A nanobody against a bacterial YbaK domain

This site on a bacterial YbaK/aminoacyl-tRNA synthetase-associated domain-containing protein mixes nonpolar side chains with lysines, arginines and acidic residues, spread over strands, loops and helices. A binder has to cover the greasy surface while leaving nearby charges either paired or in water.

The target sequence is: MSFESVKAHFKQWNREDDVMEFETLTATVEQAADTIGVIPARIAKTLSFRGEGEKAILIVAAGDAKIDNKKFRHTFGFKARMLTPDEVLEQTGHVIGGVCPFGLKNEMDVYLDVSMKRFETLFPACGSPNSAIELTCDELFQYSFAKGWVDVCKGWEEAGFRETVVVNNDRL

The starting binder is a 116-residue nanobody (VHH): QVQLVESGGGLVQPRGSLRLSCAASGFTDDIQIISWYRQAPGKEREMVSTIYLDDGYTNYSDSVKGRFTISRDNAKNTVYLHMNSLKPEDTAVYYCNAPTWDIAPWGQGTQVTVSS

Structure prediction before any mutation:
Amino acid sequence: MSFESVKAHFKQWNREDDVMEFETLTATVEQAADTIGVIPARIAKTLSFRGEGEKAILIVAAGDAKIDNKKFRHTFGFKARMLTPDEVLEQTGHVIGGVCPFGLKNEMDVYLDVSMKRFETLFPACGSPNSAIELTCDELFQYSFAKGWVDVCKGWEEAGFRETVVVNNDRL
Amino acid sequence: QVQLVESGGGLVQPRGSLRLSCAASGFTDDIQIISWYRQAPGKEREMVSTIYLDDGYTNYSDSVKGRFTISRDNAKNTVYLHMNSLKPEDTAVYYCNAPTWDIAPWGQGTQVTVSS
């Protein structure tokens, strides 16, 4: 059901056929990275928190990033509190292992963490523990209906800051 | 990687009390919450109580408020469910759950039976 809602969501941009479905699990960052053949930092994970009142919020972040409680509180004005599995299913329509900002059961605020801007593309889940899509940051912002970019994570600035590439020096 | 072991279930008379334990082992560094759930025969599994390990914030289902108390011992990586004023409708297998962002491991459960 939640995988099908994600495919229907991407129909708005004729991208439903770009949703990848794997024979192996992509539920964890490590599983997804291994299955797709990318570094863990390029896996976009969706973290769900209690919002103000009863509404949840979603934060999408790079796979190597962890929530920084001080940054979170400074940005949102309340303490970060992870949703329970029941709340995840009720709020998003997705199960843990497939949580993504697409095809959501309920409207909720989606934020994107700047840890993902290190990369040209990232791989968010698509509503099942064996699905993903490759998106640029701009596509992720558009397709998630994101409210904005936030800086609420730690642990990513020391690793994966940039991929090492050999740069051809042109005559200047 | 995280292992959860429930214990303390048994047969109890109505209005009796039990204490359930959930011991967490393995790589527990990412555990932020531990919840108790229960599943009666032929019913869906339902949340009973949740505790946040950092500050002890708790939440209870309406059906158990005032009768059940969740508590933690972070030094032992153990969470307890103190069940008082037990009723026949509390009969179920009780599971603890310690979700991370990516997985939600469950214990194998402990049976609580409240005789009528």

All structures and changes in binding described here are computed, and none is measured. Numbering runs sequentially along each chain, with no antibody scheme. Each step is compared with the baseline, the best design so far, and its edits are dropped unless stated otherwise. Target residues are labelled as such; all others are the binder's.

Step 1. With I33T+D54W, predicted binding is reduced. In CDR1, threonine loses the packing of I33 against target T84. In CDR2, tryptophan trades a salt bridge to target K79 for packing on target N69 and K79 and a hydrogen bond to the backbone of target A80. Framework Y37 also lets go of target D86. Either edit could be responsible.

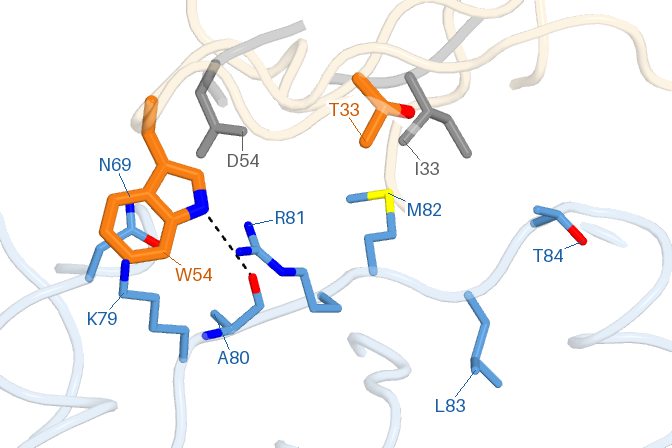
I33T+D54W near target N69, K79, A80 and T84, with old side chains gray, new ones orange and target residues blue. These views use one predicted model apiece and draw its polar contacts as dashes; the text counts only contacts that most of the models share.

Step 2. I103G is predicted to be harmful. This CDR3 isoleucine only grazes target T28 and I96, and glycine still grazes the former. Farther away, D30 gains a salt bridge to target K66, while Y57 and D102 lose their packing on target R81 and T28, respectively. A more flexible loop may be shifting the pose.

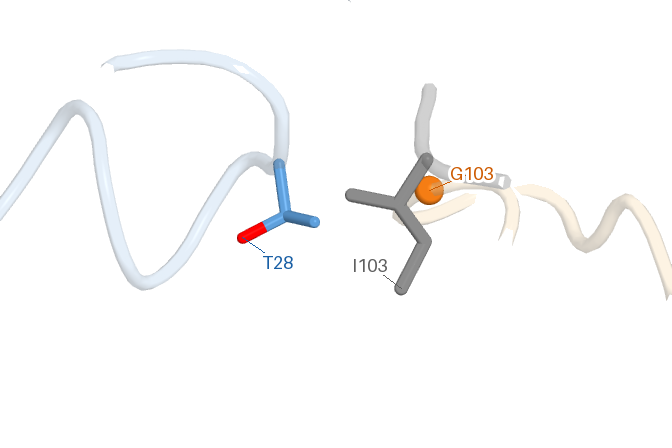
I103G beside target T28, with the old binder laid onto the new pose.

Step 3. P99V improves predicted binding and is carried into the baseline. Valine in CDR3 rests on target M82 and P85, just as proline does. Salt bridges appear from D30 to target K66 and from D54 to target R81, and N97 meets target P85, though T50 leaves target T84. Removing the proline ring may let the loop settle while keeping a nonpolar contact.

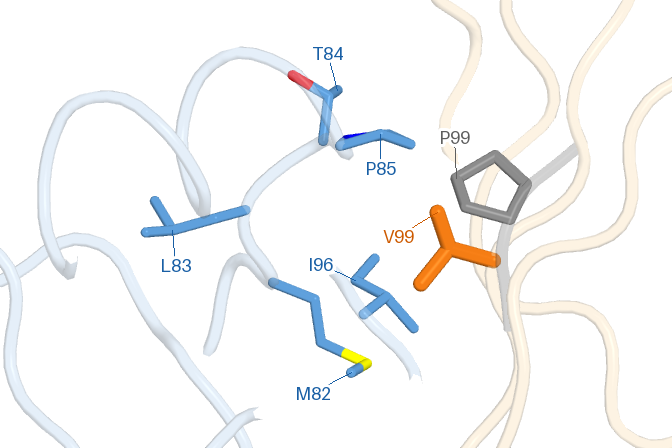
P99V beside target M82, T84 and P85.

Step 4. Predicted binding is reduced by D102E. Both acids, in CDR3, touch target V29 and hydrogen-bond to its backbone, but glutamate gives up target T28, and V99 comes off target M82. Since the charge is the same, the extra methylene is the likely difficulty.

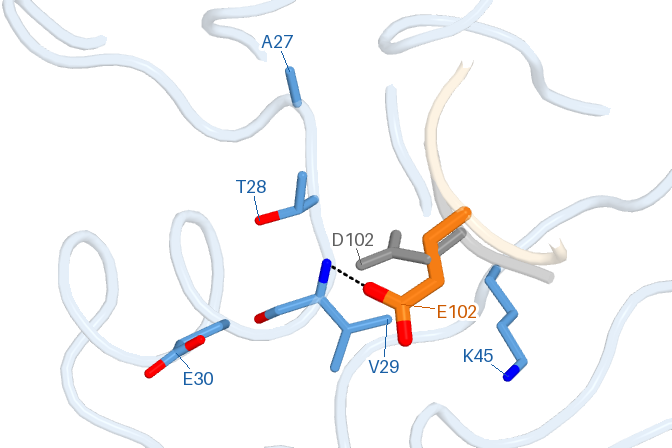
D102E near target T28, V29 and K45.

Step 5. V99I+I103W is predicted to be very harmful. The larger residues keep the same partners, target M82 and P85 for position 99 and target T28 for 103. However, hydrogen bonds from Y37 to target D86 and from D102 to target V29 disappear. Added bulk at either position may push these polar pairs apart.

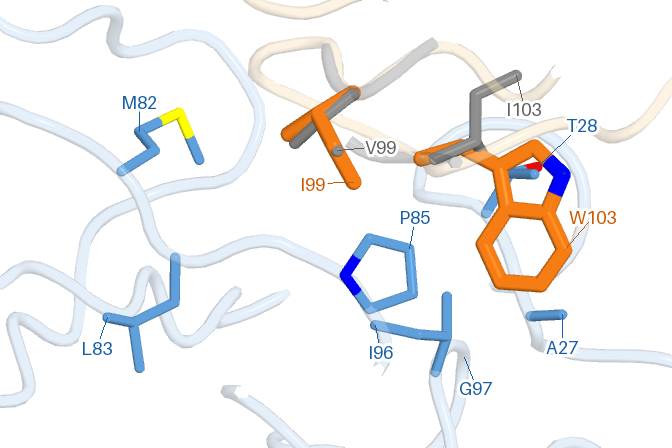
V99I+I103W near target T28, M82 and P85.

Step 6. S35H greatly reduces predicted binding. The small CDR1 serine only brushes target T84, and with histidine the binder cannot be placed reliably. There may be no room for a ring here, though no dependable contacts show it.

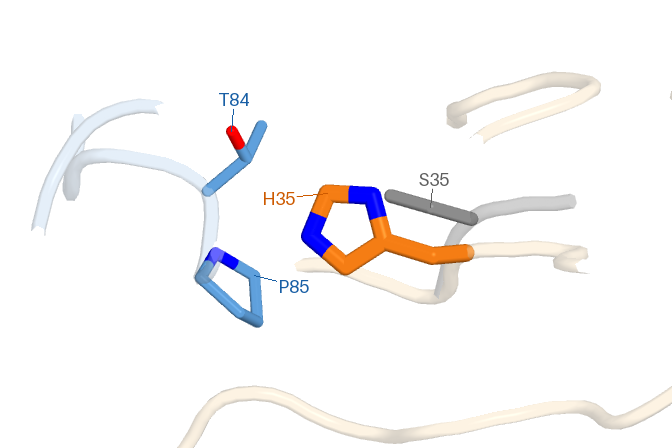
S35H near target T84 and P85.

Step 7. For D30G+D102S, predicted binding is sharply reduced. Glycine removes the CDR1 salt bridge to target K66. Serine scarcely reaches target T28 and V29 and loses aspartate's hydrogen bond to the backbone there. Two acidic contacts go at once, so their costs cannot be separated.

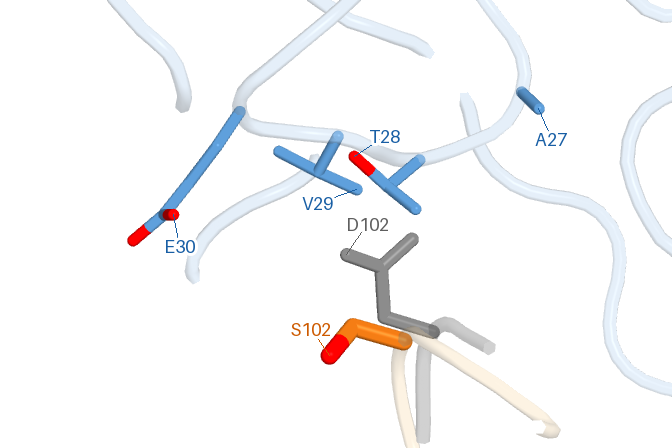
D102S beside target T28 and V29.

Step 8. I33A+D102E is predicted to be strongly harmful. Alanine is too short to replace isoleucine against target M82 and T84. Glutamate keeps the hydrogen bond to target V29 but no longer packs there, and Y37 loses its bond to target D86. The drop exceeds that for D102E alone, suggesting that alanine adds a cost.

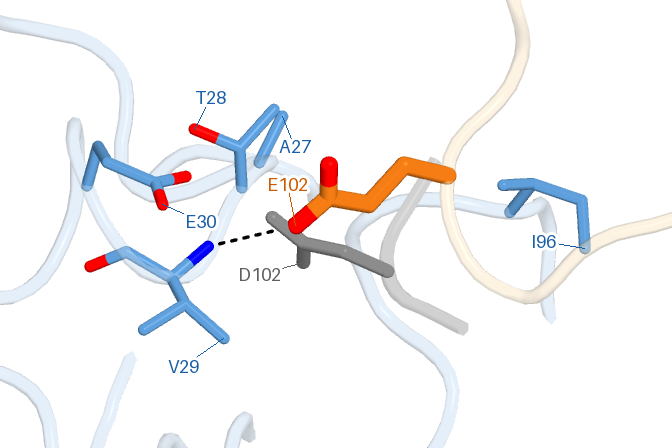
D102E near target T28, V29 and I96.

Step 9. I103G, now on the V99 baseline, leaves predicted binding essentially unchanged. Packing on target T28 fades, while W101 gains a backbone hydrogen bond and D102 a salt bridge, both with target K45. D102 now bonds to target V29 backbone to backbone. Gains and losses seem to cancel, and the contrast with step 2 shows that an edit's effect can depend on its background.

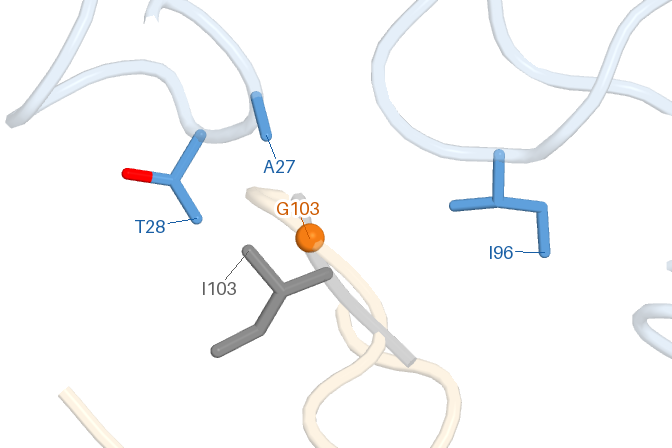
I103G near target A27, T28 and I96.

Step 10. With D102L, predicted binding is greatly reduced. Leucine lies against target V29 and K45, and its backbone bonds to that of target G97, but the hydrogen bond to target V29 is gone. A hydrocarbon probably substitutes poorly for a carboxylate beside a backbone amide and a lysine.

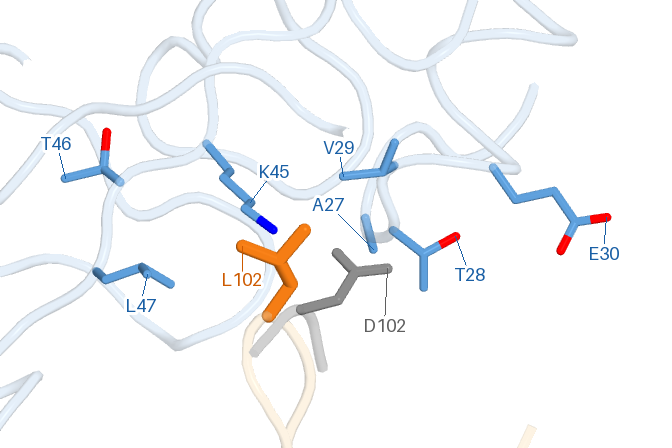
D102L near target V29, K45 and L47.

Step 11. I33V+I103G is predicted to be helpful, and both edits join the baseline. Valine touches target M82 and T84 more lightly than isoleucine, and glycine leaves target T28. W101 and D102 again engage target K45, and Y37 adds a hydrogen bond to the backbone of target D86. Because I103G alone is neutral in step 9, valine appears to tip the balance, at least alongside glycine, perhaps by allowing a closer approach.

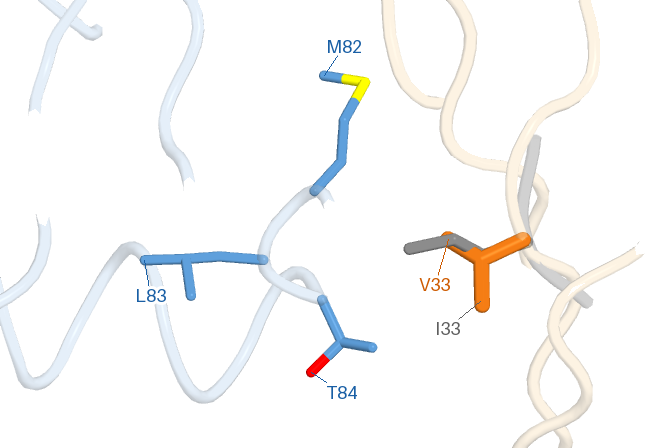
I33V beside target M82, L83 and T84.

Step 12. Y57K is predicted to be harmless, with no real gain. The CDR2 tyrosine lies on target R81, which lysine barely reaches, and Q1 picks up a hydrogen bond to target E30. The ring's contact seems dispensable, or is compensated.

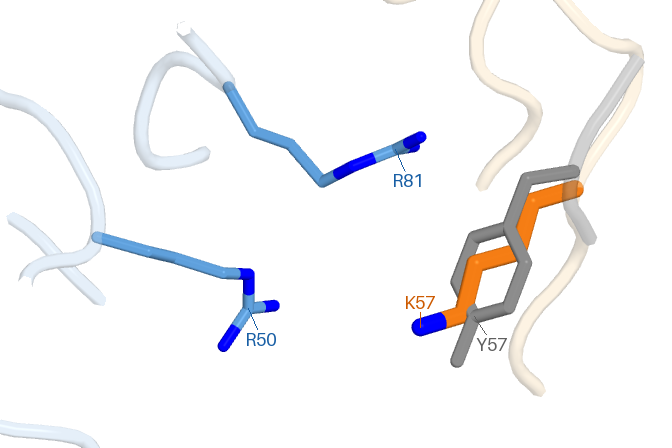
Y57K near target R50 and R81.

Step 13. Predicted binding is much reduced by Y57R+D102S. Arginine replaces ring packing with a positive charge close to target R50 and R81, and Y52 loses its hold on target R81 and M82. Serine forfeits the salt bridge to target K45 and the backbone bond to target V29. Repulsion and the missing acid may both contribute.

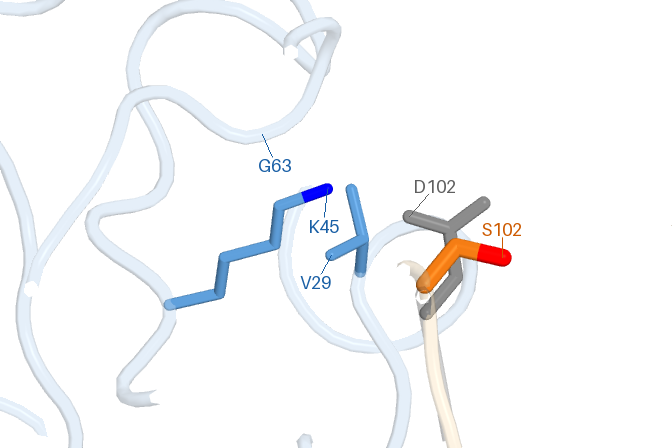
D102S near target V29, K45 and G63.

Step 14. After T100S, predicted binding is about the same. Either residue only skims target M82 from CDR3, so the threonine methyl group appears to matter little.

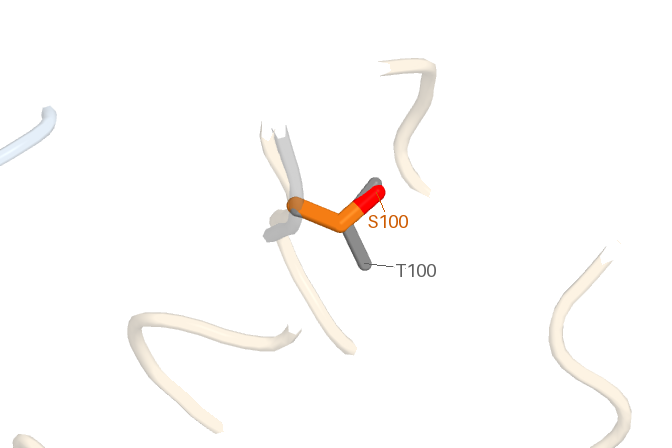
T100S, with no target residue close enough to be drawn.

Step 15. D55G+Y57F reduces predicted binding. Glycine removes the CDR2 salt bridges to target K79 and R81, whereas phenylalanine preserves the packing on target R81. Y52 gains a hydrogen bond to target R50. The lost charge is the likelier cause, although neither edit is tested alone.

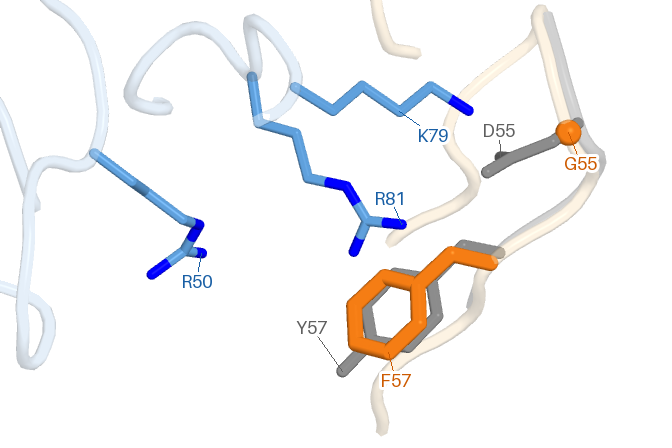
D55G+Y57F near target R50, K79 and R81.

Step 16. Y52W+A104V is predicted to be highly harmful. In CDR2, tryptophan retains tyrosine's contacts with target R81 and the backbone of target M82, and adds packing on target R50 and T84. In CDR3, valine sits on target I96 as alanine does. These contacts do not explain the loss.

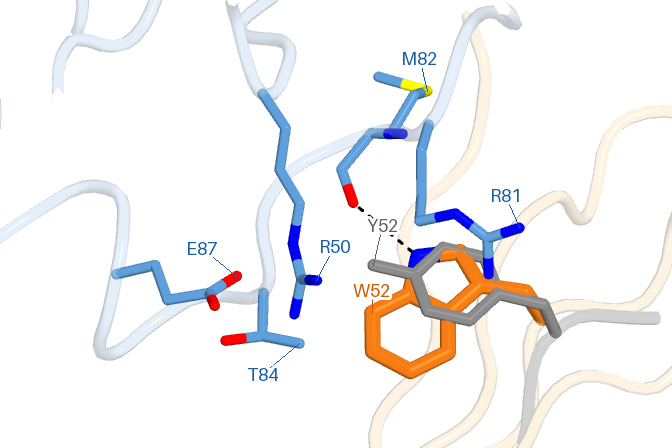
Y52W near target R50, R81, M82 and T84.

Step 17. With Q32F+D55Q, predicted binding is severely reduced. In the baseline, CDR1 Q32 rests on target M82, and D55 pairs with target K79 and R81. Neutral glutamine cannot form those salt bridges, but the variant has no trustworthy pose, so the cause stays uncertain.

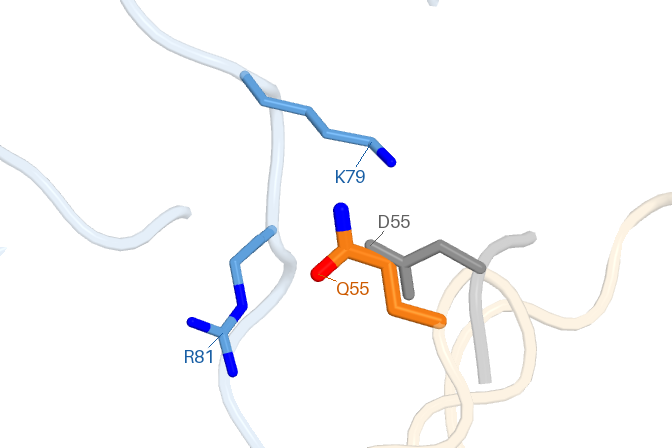
D55Q near target K79 and R81.

Step 18. D30F+V33Y is predicted to be very harmful, and the binder's placement is again unreliable. Phenylalanine removes the acid that pairs with target K66, and tyrosine puts a large ring where valine just reaches target M82 and T84. Lost charge and crowding are both plausible.

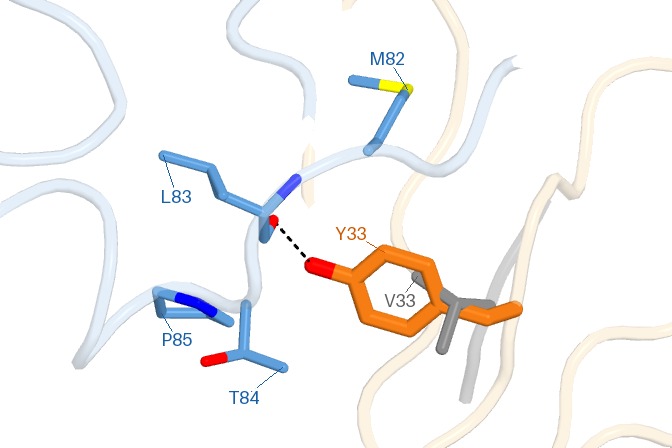
V33Y near target M82, T84 and P85.

The best design overall is I33V+P99V+I103G, with a confidently modelled interface and predicted binding much improved over the start. Its sequence is: QVQLVESGGGLVQPRGSLRLSCAASGFTDDIQVISWYRQAPGKEREMVSTIYLDDGYTNYSDSVKGRFTISRDNAKNTVYLHMNSLKPEDTAVYYCNAVTWDGAPWGQGTQVTVSS

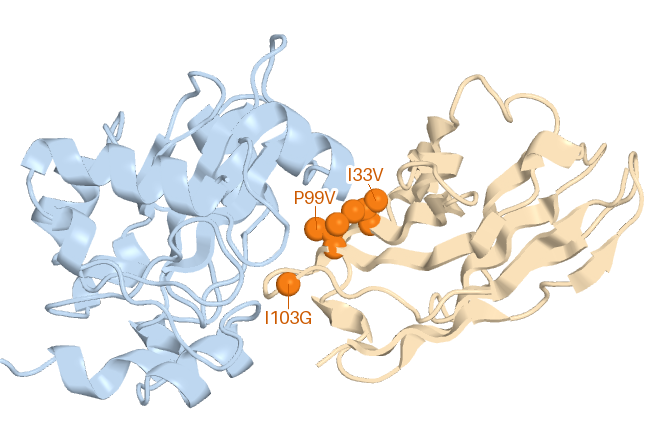
The whole final complex, with the target pale blue, the binder pale orange and the side chains that differ from the start as orange spheres.

The predictions favor a binder that sets acids against this target's basic residues: D30 with target K66, D54 with target K79, D55 with target K79 and R81, and D102 with target K45. The case is clearest at 102, where even glutamate falls short of aspartate; the other acids are changed only in paired edits.

Packing centres on target M82 and P85, covered by Q32, N97, V99, W101 and W106, with W101 also reaching target F49 and I67. Y37 and Y52 add hydrogen bonds to target D86 and the backbone of target M82, respectively. Several of these residues are never edited, so their roles rest on modelled contacts alone.

Compact valines are favored at 99 and, together with glycine at 103, at 33. Lysine at 57 and serine at 100 are tolerated. The predictions argue against removing the acids or placing histidine at 35 and, on the weaker evidence of paired edits, against alanine or threonine at 33 and extra bulk at 32, 33, 52, 99, 103 or 104.